# Fitting a helical minibinder to a DUF3006 protein

How does a small helical protein grip a surface that is oily in the middle and charged at the edges? Hydrophobic side chains must fit closely enough to exclude water, while polar ones need partners to replace the water they give up. That is the problem posed by this DUF3006 domain-containing protein from Candidatus Uhrbacteria.

Target sequence: MNALPHALHATIESIKEDVIVLKLADGQTLRWPRAQVSPTVQDGDVMHLFVFPEGETDGERQRIAKEVLNEILKGDEIL

Starting binder: SSEAERNAMAITFALQFFGVGPAVTDKVMKALGKGDFDRAAEILLNNHSREEAIKIIEDILPVAKQLERGEVLEMVFTKILKRLQ

Structure prediction before any mutation:
Amino acid sequence: MNALPHALHATIESIKEDVIVLKLADGQTLRWPRAQVSPTVQDGDVMHLFVFPEGETDGERQRIAKEVLNEILKGDEIL
Amino acid sequence: SSEAERNAMAITFALQFFGVGPAVTDKVMKALGKGDFDRAAEILLNNHSREEAIKIIEDILPVAKQLERGEVLEMVFTKILKRLQ
């Protein structure tokens, strides 16, 4: 259950030496660098992936962060 | 999801978005779950210079103050910042 507009759910399908393989709800797979994910993850764990434009200035990054954080903190209320 | 779960996710996102790696973030979140702000600051200092750690938190705090439900984040990061300075 994810009501976050910038978030995708992915399930860890396999963990390899340098990558993890994520399975998205639509059947797509995504290879993600192992080092960019918590060392404690396991097969079957559900991950939240946040996708947003690159912010070039501190102001742009702060605006993006504010938007995403408000979404996270509101959670299911937004549905 | 519970309010506690949403705050944990938000703190995790904020740390990683502003430059703390996933492994270090996990350790910080474990310390925060125990209410151990001294340990959280120590973990950051073990993995960043003091100046870098302070900048990370100082970038988060203005954002936290503008959030609709940012009270927990503001409290957490203020306590961490106090221990870094």

Every structure here is computed, and every verdict on binding comes from those models, not from experiment.

At the start, the binder's first helix lays F13 and F17 on a hydrophobic patch that includes target F50, F52, V68 and I72. Its second helix meets the target loop around S38, and its fourth helix and following loop flank target K66 and L69. Each step is compared with the working design, the best so far. Residues belong to the binder unless marked as the target's.

## Step 1: What does F13Y + A23L + K27Q do?

Result: The calculation favors it, and it becomes the working design. Y13 keeps target F50 and I72, gives up F52, V68 and L69, and reaches L4 and H48. Its hydrogen bond to target H48, impossible for phenylalanine, may contribute. L23 rests on target P39 as alanine did, and position 27 still has no steady partner.

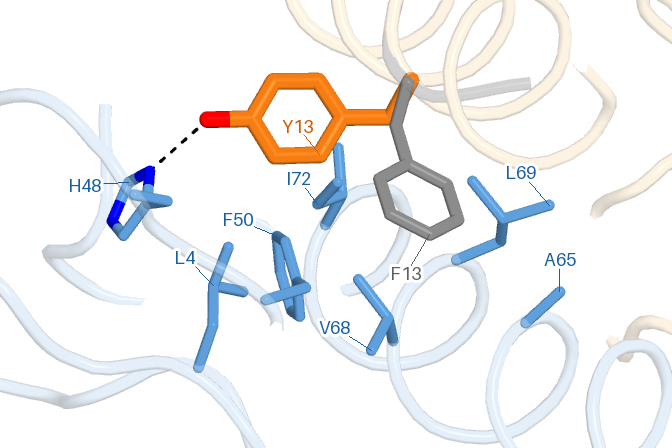
F13Y near target H48, F50 and I72, with the old side chain gray, the new one orange and target residues blue. Each close-up shows one of several predicted models, with close polar atoms joined by dashes; only those that persist from model to model count as bonds in the text.

## Step 2: How does Y13H + D59Y + L67F compare?

Result: It scores far below the working design. H13 holds target F50 and I72 but loses L4 and H48, perhaps because a smaller, more polar ring covers the patch poorly. Y59 replaces a like-charge pairing with target D58 by a hydrogen bond, and F67 adds target N70, yet these do not compensate.

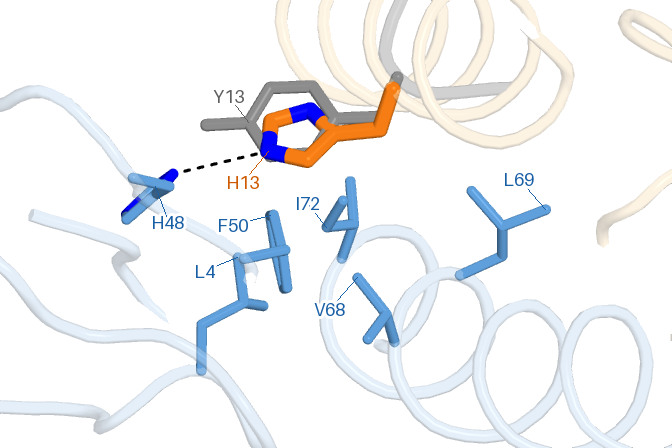
Y13H beside target L4, H48, F50 and I72.

## Step 3: What comes of P22M + L23N + L67V?

Result: Binding is predicted to diminish sharply. Polar N23 leaves target P39, while M22 shifts from target Q36 toward S38 and P39. V67 keeps leucine's partners and adds target N70. The unchanged Y13 also loses target H48, so the cost may be spread out.

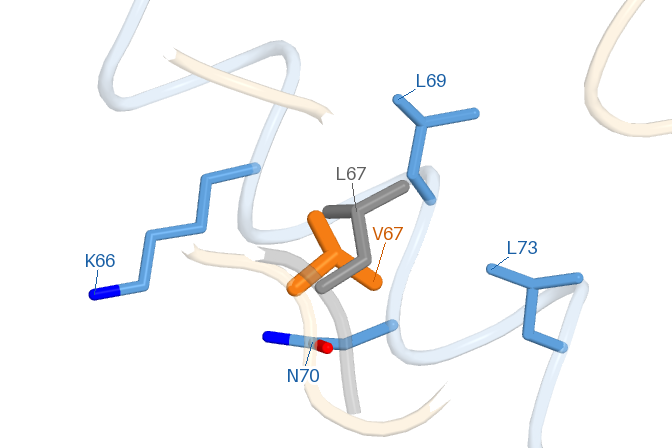
L67V with target K66, L69 and N70.

## Step 4: Where does R6L + D26E + V63T lead?

Result: The calculation strongly disfavors it. L6 lacks arginine's hydrogen bond to the backbone of target L73. The longer E26 only grazes target S38, which aspartate hydrogen-bonded, and T63 loses target Q62. Any of these losses could matter.

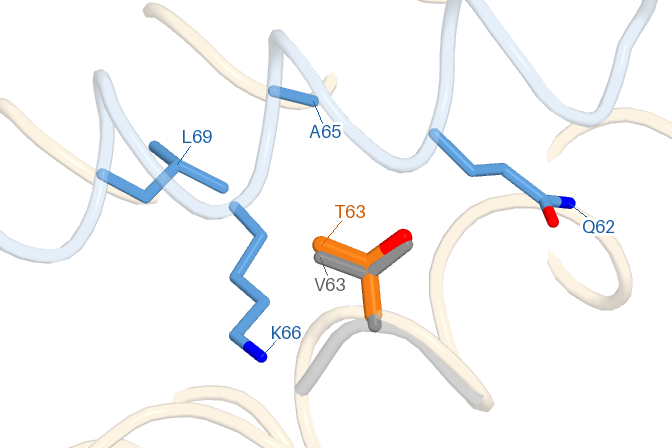
V63T near target Q62, A65 and K66.

## Step 5: How does R6Y + V63M + E68V fare?

Result: The model finds it less likely to bind. Y6 trades target L73 for a hydrogen bond to the backbone of target D76. M63 gains target L69 but leaves Q62 and A65. V68 retains the hydrogen bond to target N70, which uses the binder's backbone.

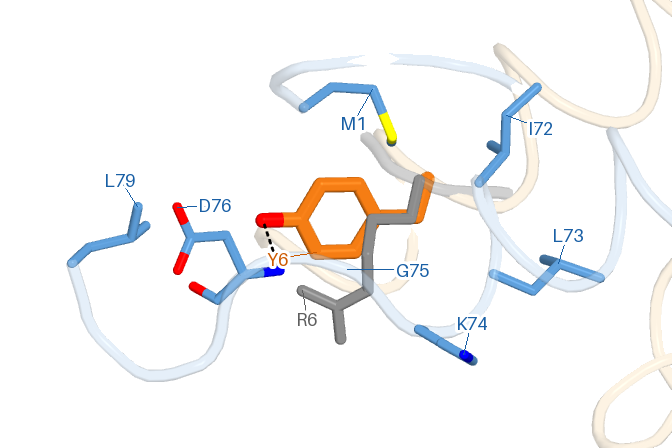
R6Y near target L73, G75 and D76.

## Step 6: What happens with F17K + D26H + Q66D + E68I?

Result: These mutations are predicted to stabilize the complex, and all enter the working design. K17 gives up much of phenylalanine's packing, but lies along target F52 and R61 and forms a salt bridge with target E56. Lysine's greasy stem and charged tip plausibly suit this border.

H26 switches from target S38 to D45 and M47, D66 forms a salt bridge with target K66, and I68 adds packing on target N70. The whole pose shifts and Y13 loses target H48, so no single mutation can take the credit.

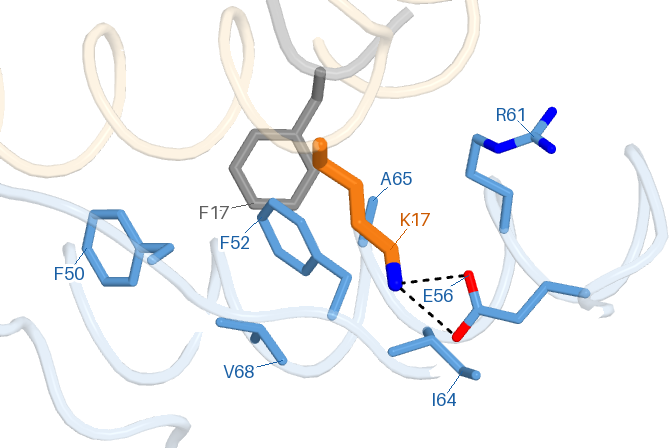
F17K among target F52, E56 and R61.

## Step 7: What is the effect of M9F + A64V + I68E?

Result: It scores about level with the working design, which stays. F9 keeps methionine's contacts with target H48, F50 and I72 and adds A7 and I78. V64 just brushes target L69, while E68 loses the packing on target N70. Gains and losses may cancel.

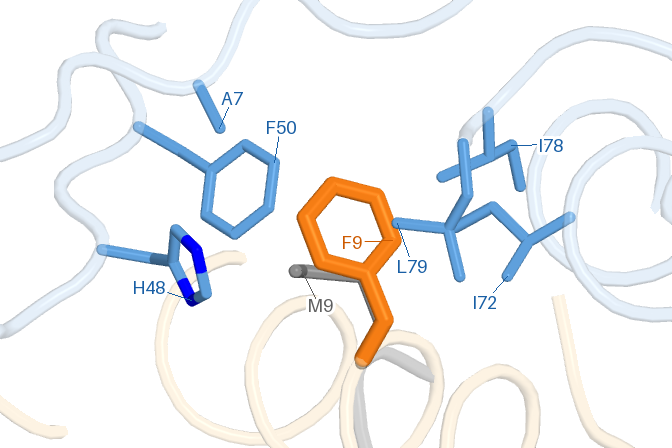
M9F near target A7, H48, F50 and I72.

## Step 8: What about N7L + F18R + L67F?

Result: It is far less likely to bind, by the model, and has no reliable pose, so only the old contacts offer clues. N7 grazed target L73, F18 lay on target R61, Q62 and A65, and L67 on target K66 and L69. Arginine at 18 might be repelled by target R61.

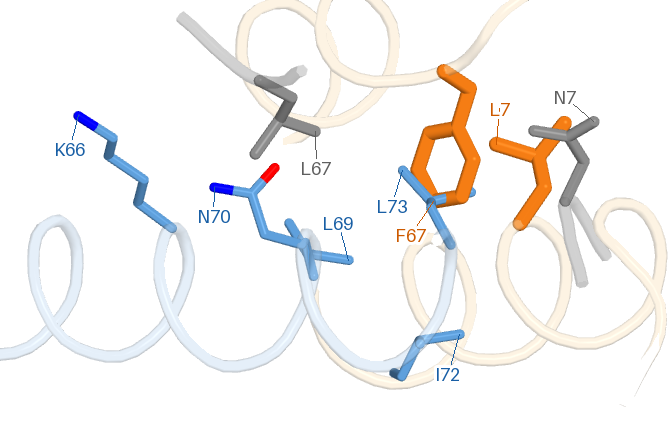
L67F and N7L laid onto the earlier pose, near target K66, L69 and L73.

## Step 9: How does M9F + I11M + A64V turn out?

Result: It is predicted to boost binding and becomes the working design. F9 again adds target A7, V64 brushes target L69, and position 11 has no steady contact before or after. R6 loses its hydrogen bond to target L73. Compared with step 7, this variant keeps I68 and adds M11. Either could make the difference, and the contacts do not settle which.

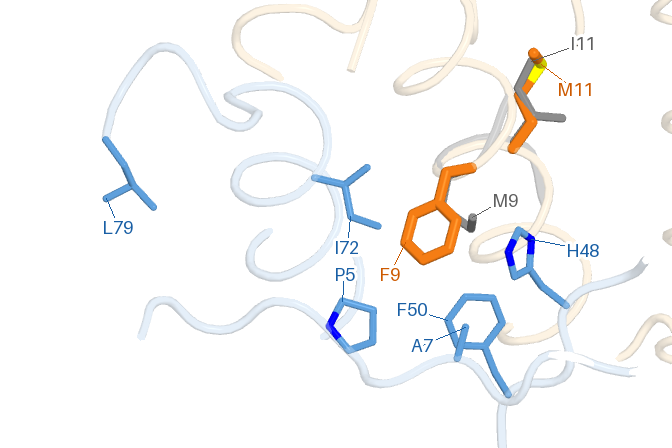
M9F and I11M, with target A7, H48, F50 and I72.

## Step 10: What follows from R6Q + A10P + D59Y + V64T?

Result: It scores far below the working design, with no dependable placement. A10 sat against target L73, and proline, lacking a backbone NH, probably disrupts that first helix. The contacts of R6, D59 and V64 with target G75, Q62 and L69 may also suffer.

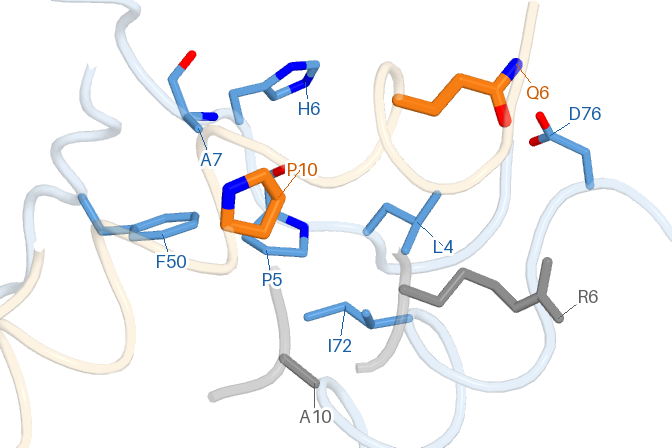
A10P and R6Q laid onto the earlier pose, near target F50, I72 and D76.

## Step 11: What does Y13F + L23E + D66Q change?

Result: Predicted binding drops steeply, and the pose is uncertain. Y13 spanned the hydrophobic patch and D66 met target K66, but both replacements had poses in earlier designs. That casts suspicion on E23, which puts a charge where leucine touched target I20 and A35.

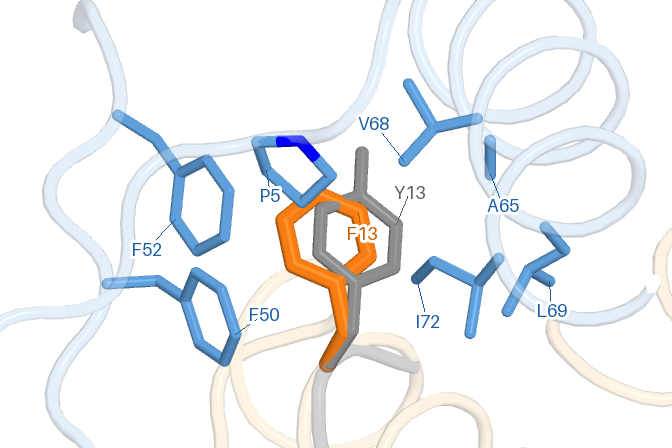
Y13F laid onto the earlier pose, among target P5, F50, F52 and I72.

## Step 12: How does the model judge F9L + Q16T + F18V?

Result: It is heavily disfavored, with no trustworthy pose. The rings that met target F50 (F9) and R61 (F18) are gone. Threonine is probably too short to copy Q16's hydrogen bonds to the backbone of target H48 and F50.

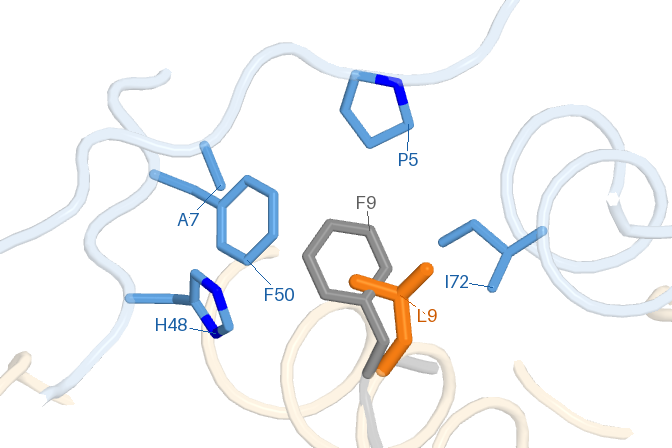
F9L laid onto the earlier pose, beside target H48, F50 and I72.

## Step 13: Where does P22S + Q27L + D66Q + R69M land?

Result: It scores far lower, and the model cannot place it confidently. L27 cannot reproduce glutamine's hydrogen bonds to the backbone of target Q36 and S38, nor M69 arginine's salt bridge with target E77. The packing of P22 on target W32 and L49, and of D66 on target K66, is also at risk.

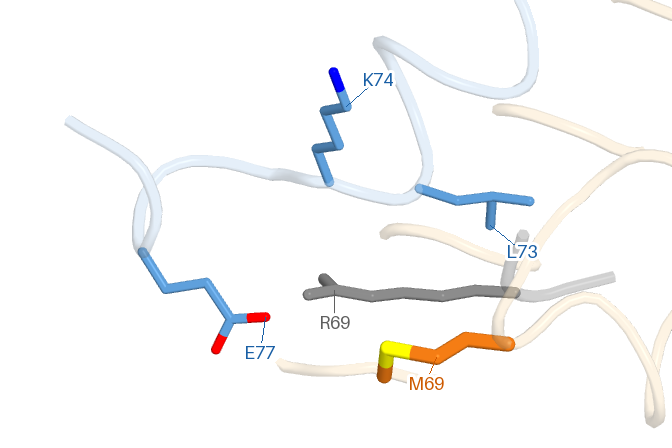
R69M laid onto the earlier pose, by target L73, K74 and E77.

## Step 14: What does Y13W + N46Y + L67I bring?

Result: It is predicted to destabilize the complex greatly, leaving the pose unresolved. Tryptophan may overfill Y13's site between target F50 and L69. The other mutations add bulk beside target Q36 and change the branching against target K66 and L69.

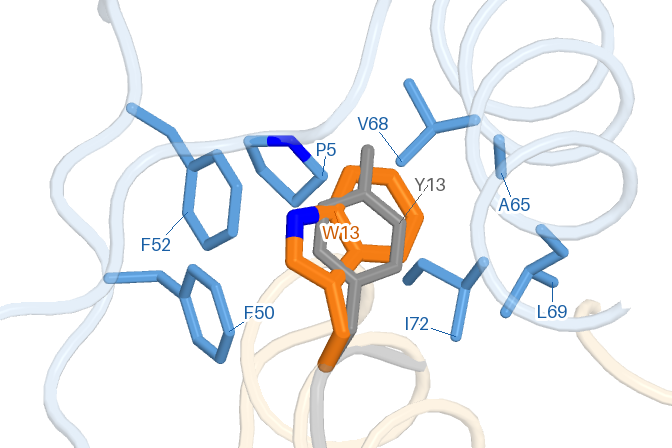
Y13W laid onto the earlier pose, among target F50, F52, V68 and L69.

## Step 15: How does F18S + L23I + N46H do?

Result: The model rates binding much less likely and offers no firm pose. Serine probably cannot cover target R61, Q62 and A65 as F18 did. I23 changes the shape facing target I20 and A35, and H46 puts a ring by target Q36.

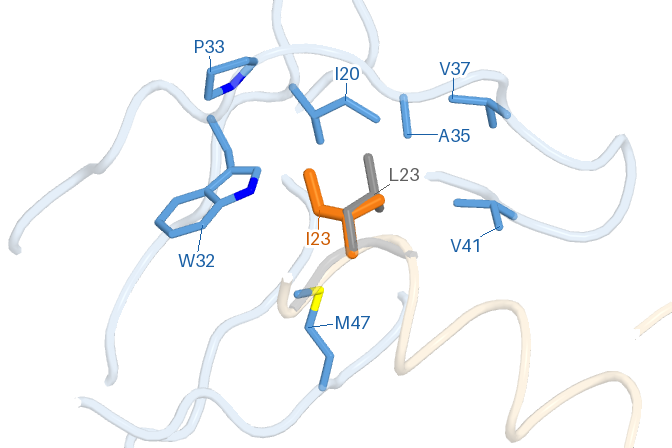
L23I laid onto the earlier pose, near target I20, W32 and A35.

## Step 16: What is the verdict on K17L + P22E + N46Q?

Result: The calculation strongly disfavors it, without settling on a pose. Leucine cannot form K17's salt bridge with target E56, and E22 brings charge to hydrophobic target W32 and L49. Lengthening N46 beside target Q36 seems milder, though it is not tested alone.

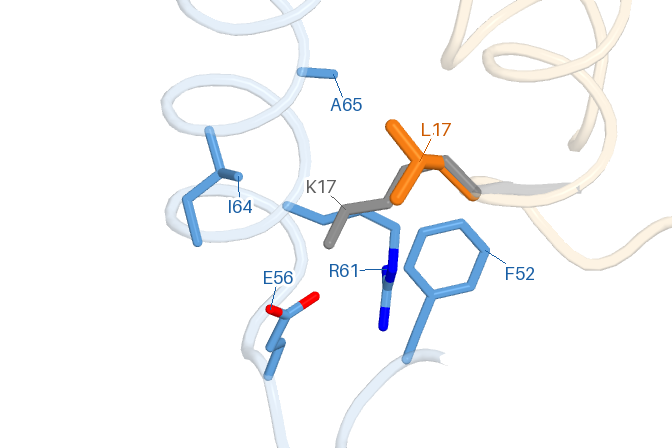
K17L laid onto the earlier pose, near target F52, E56 and R61.

## Step 17: What happens with Y13L + Q27E + N46K?

Result: Predicted binding falls a long way, and no clear pose emerges. L13 removes the ring beside target F50 and F52. E27 can no longer donate side-chain hydrogen bonds to the target backbone, and K46 adds charge near target Q36. Each could contribute.

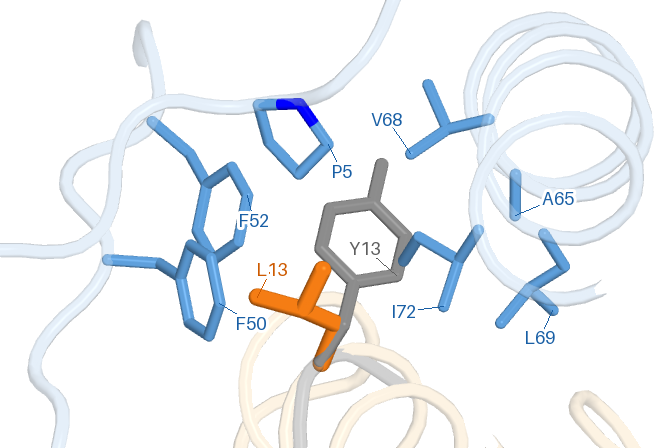
Y13L laid onto the earlier pose, among target F50, F52 and I72.

## Step 18: How does Y13E + A14F + P22L + H26D compare?

Result: It scores far below the working design and lacks a credible pose. E13 would bury a charge in the hydrophobic patch, and F14 may crowd target L69, where alanine fitted. L22 changes the fit against target W32, while D26 could repel histidine's former partner, target D45.

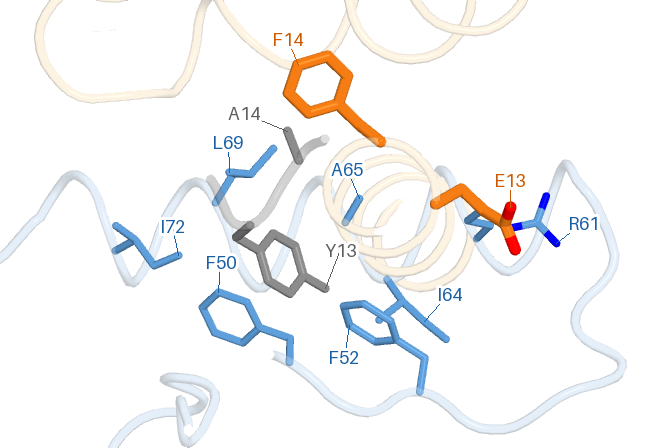
Y13E and A14F laid onto the earlier pose, near target F50, F52 and L69.

## What this target wants

The best design overall comes from step 9. It scores far above the start and has a confidently predicted interface, carrying F13Y + A23L + K27Q, then F17K + D26H + Q66D + E68I, then M9F + I11M + A64V.

Final binder: SSEAERNAFAMTYALQKFGVGPLVTHQVMKALGKGDFDRAAEILLNNHSREEAIKIIEDILPVVKDLIRGEVLEMVFTKILKRLQ

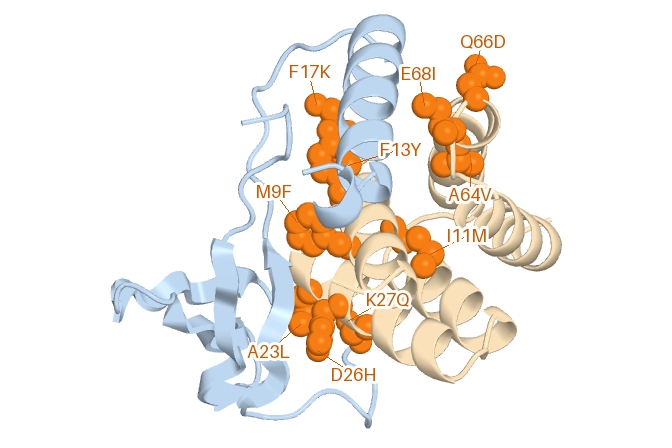
The final complex, with the target pale blue, the binder pale orange and side chains that differ from the start as orange spheres.

Because mutations came in groups, preferences at single positions are inferences. The predictions favor an aromatic center, with F9 and Y13 over target F50 and I72, F18 against target R61 and A65, and small alanines at 10 and 14. Nonpolar P22 and L23 cover a second patch around target W32 and I20, while V63, L67 and I68 line the target helix.

At the edges, the models favor matched polar groups: Q16 and Q27 bonding to the target backbone, H26 and K30 facing target D45, K17 paired with target E56, and R69 with target E77. They argue for avoiding charge on the hydrophobic patches, proline within the first helix, shrinking the aromatic anchors, and replacing a well-paired polar side chain with a merely greasy one.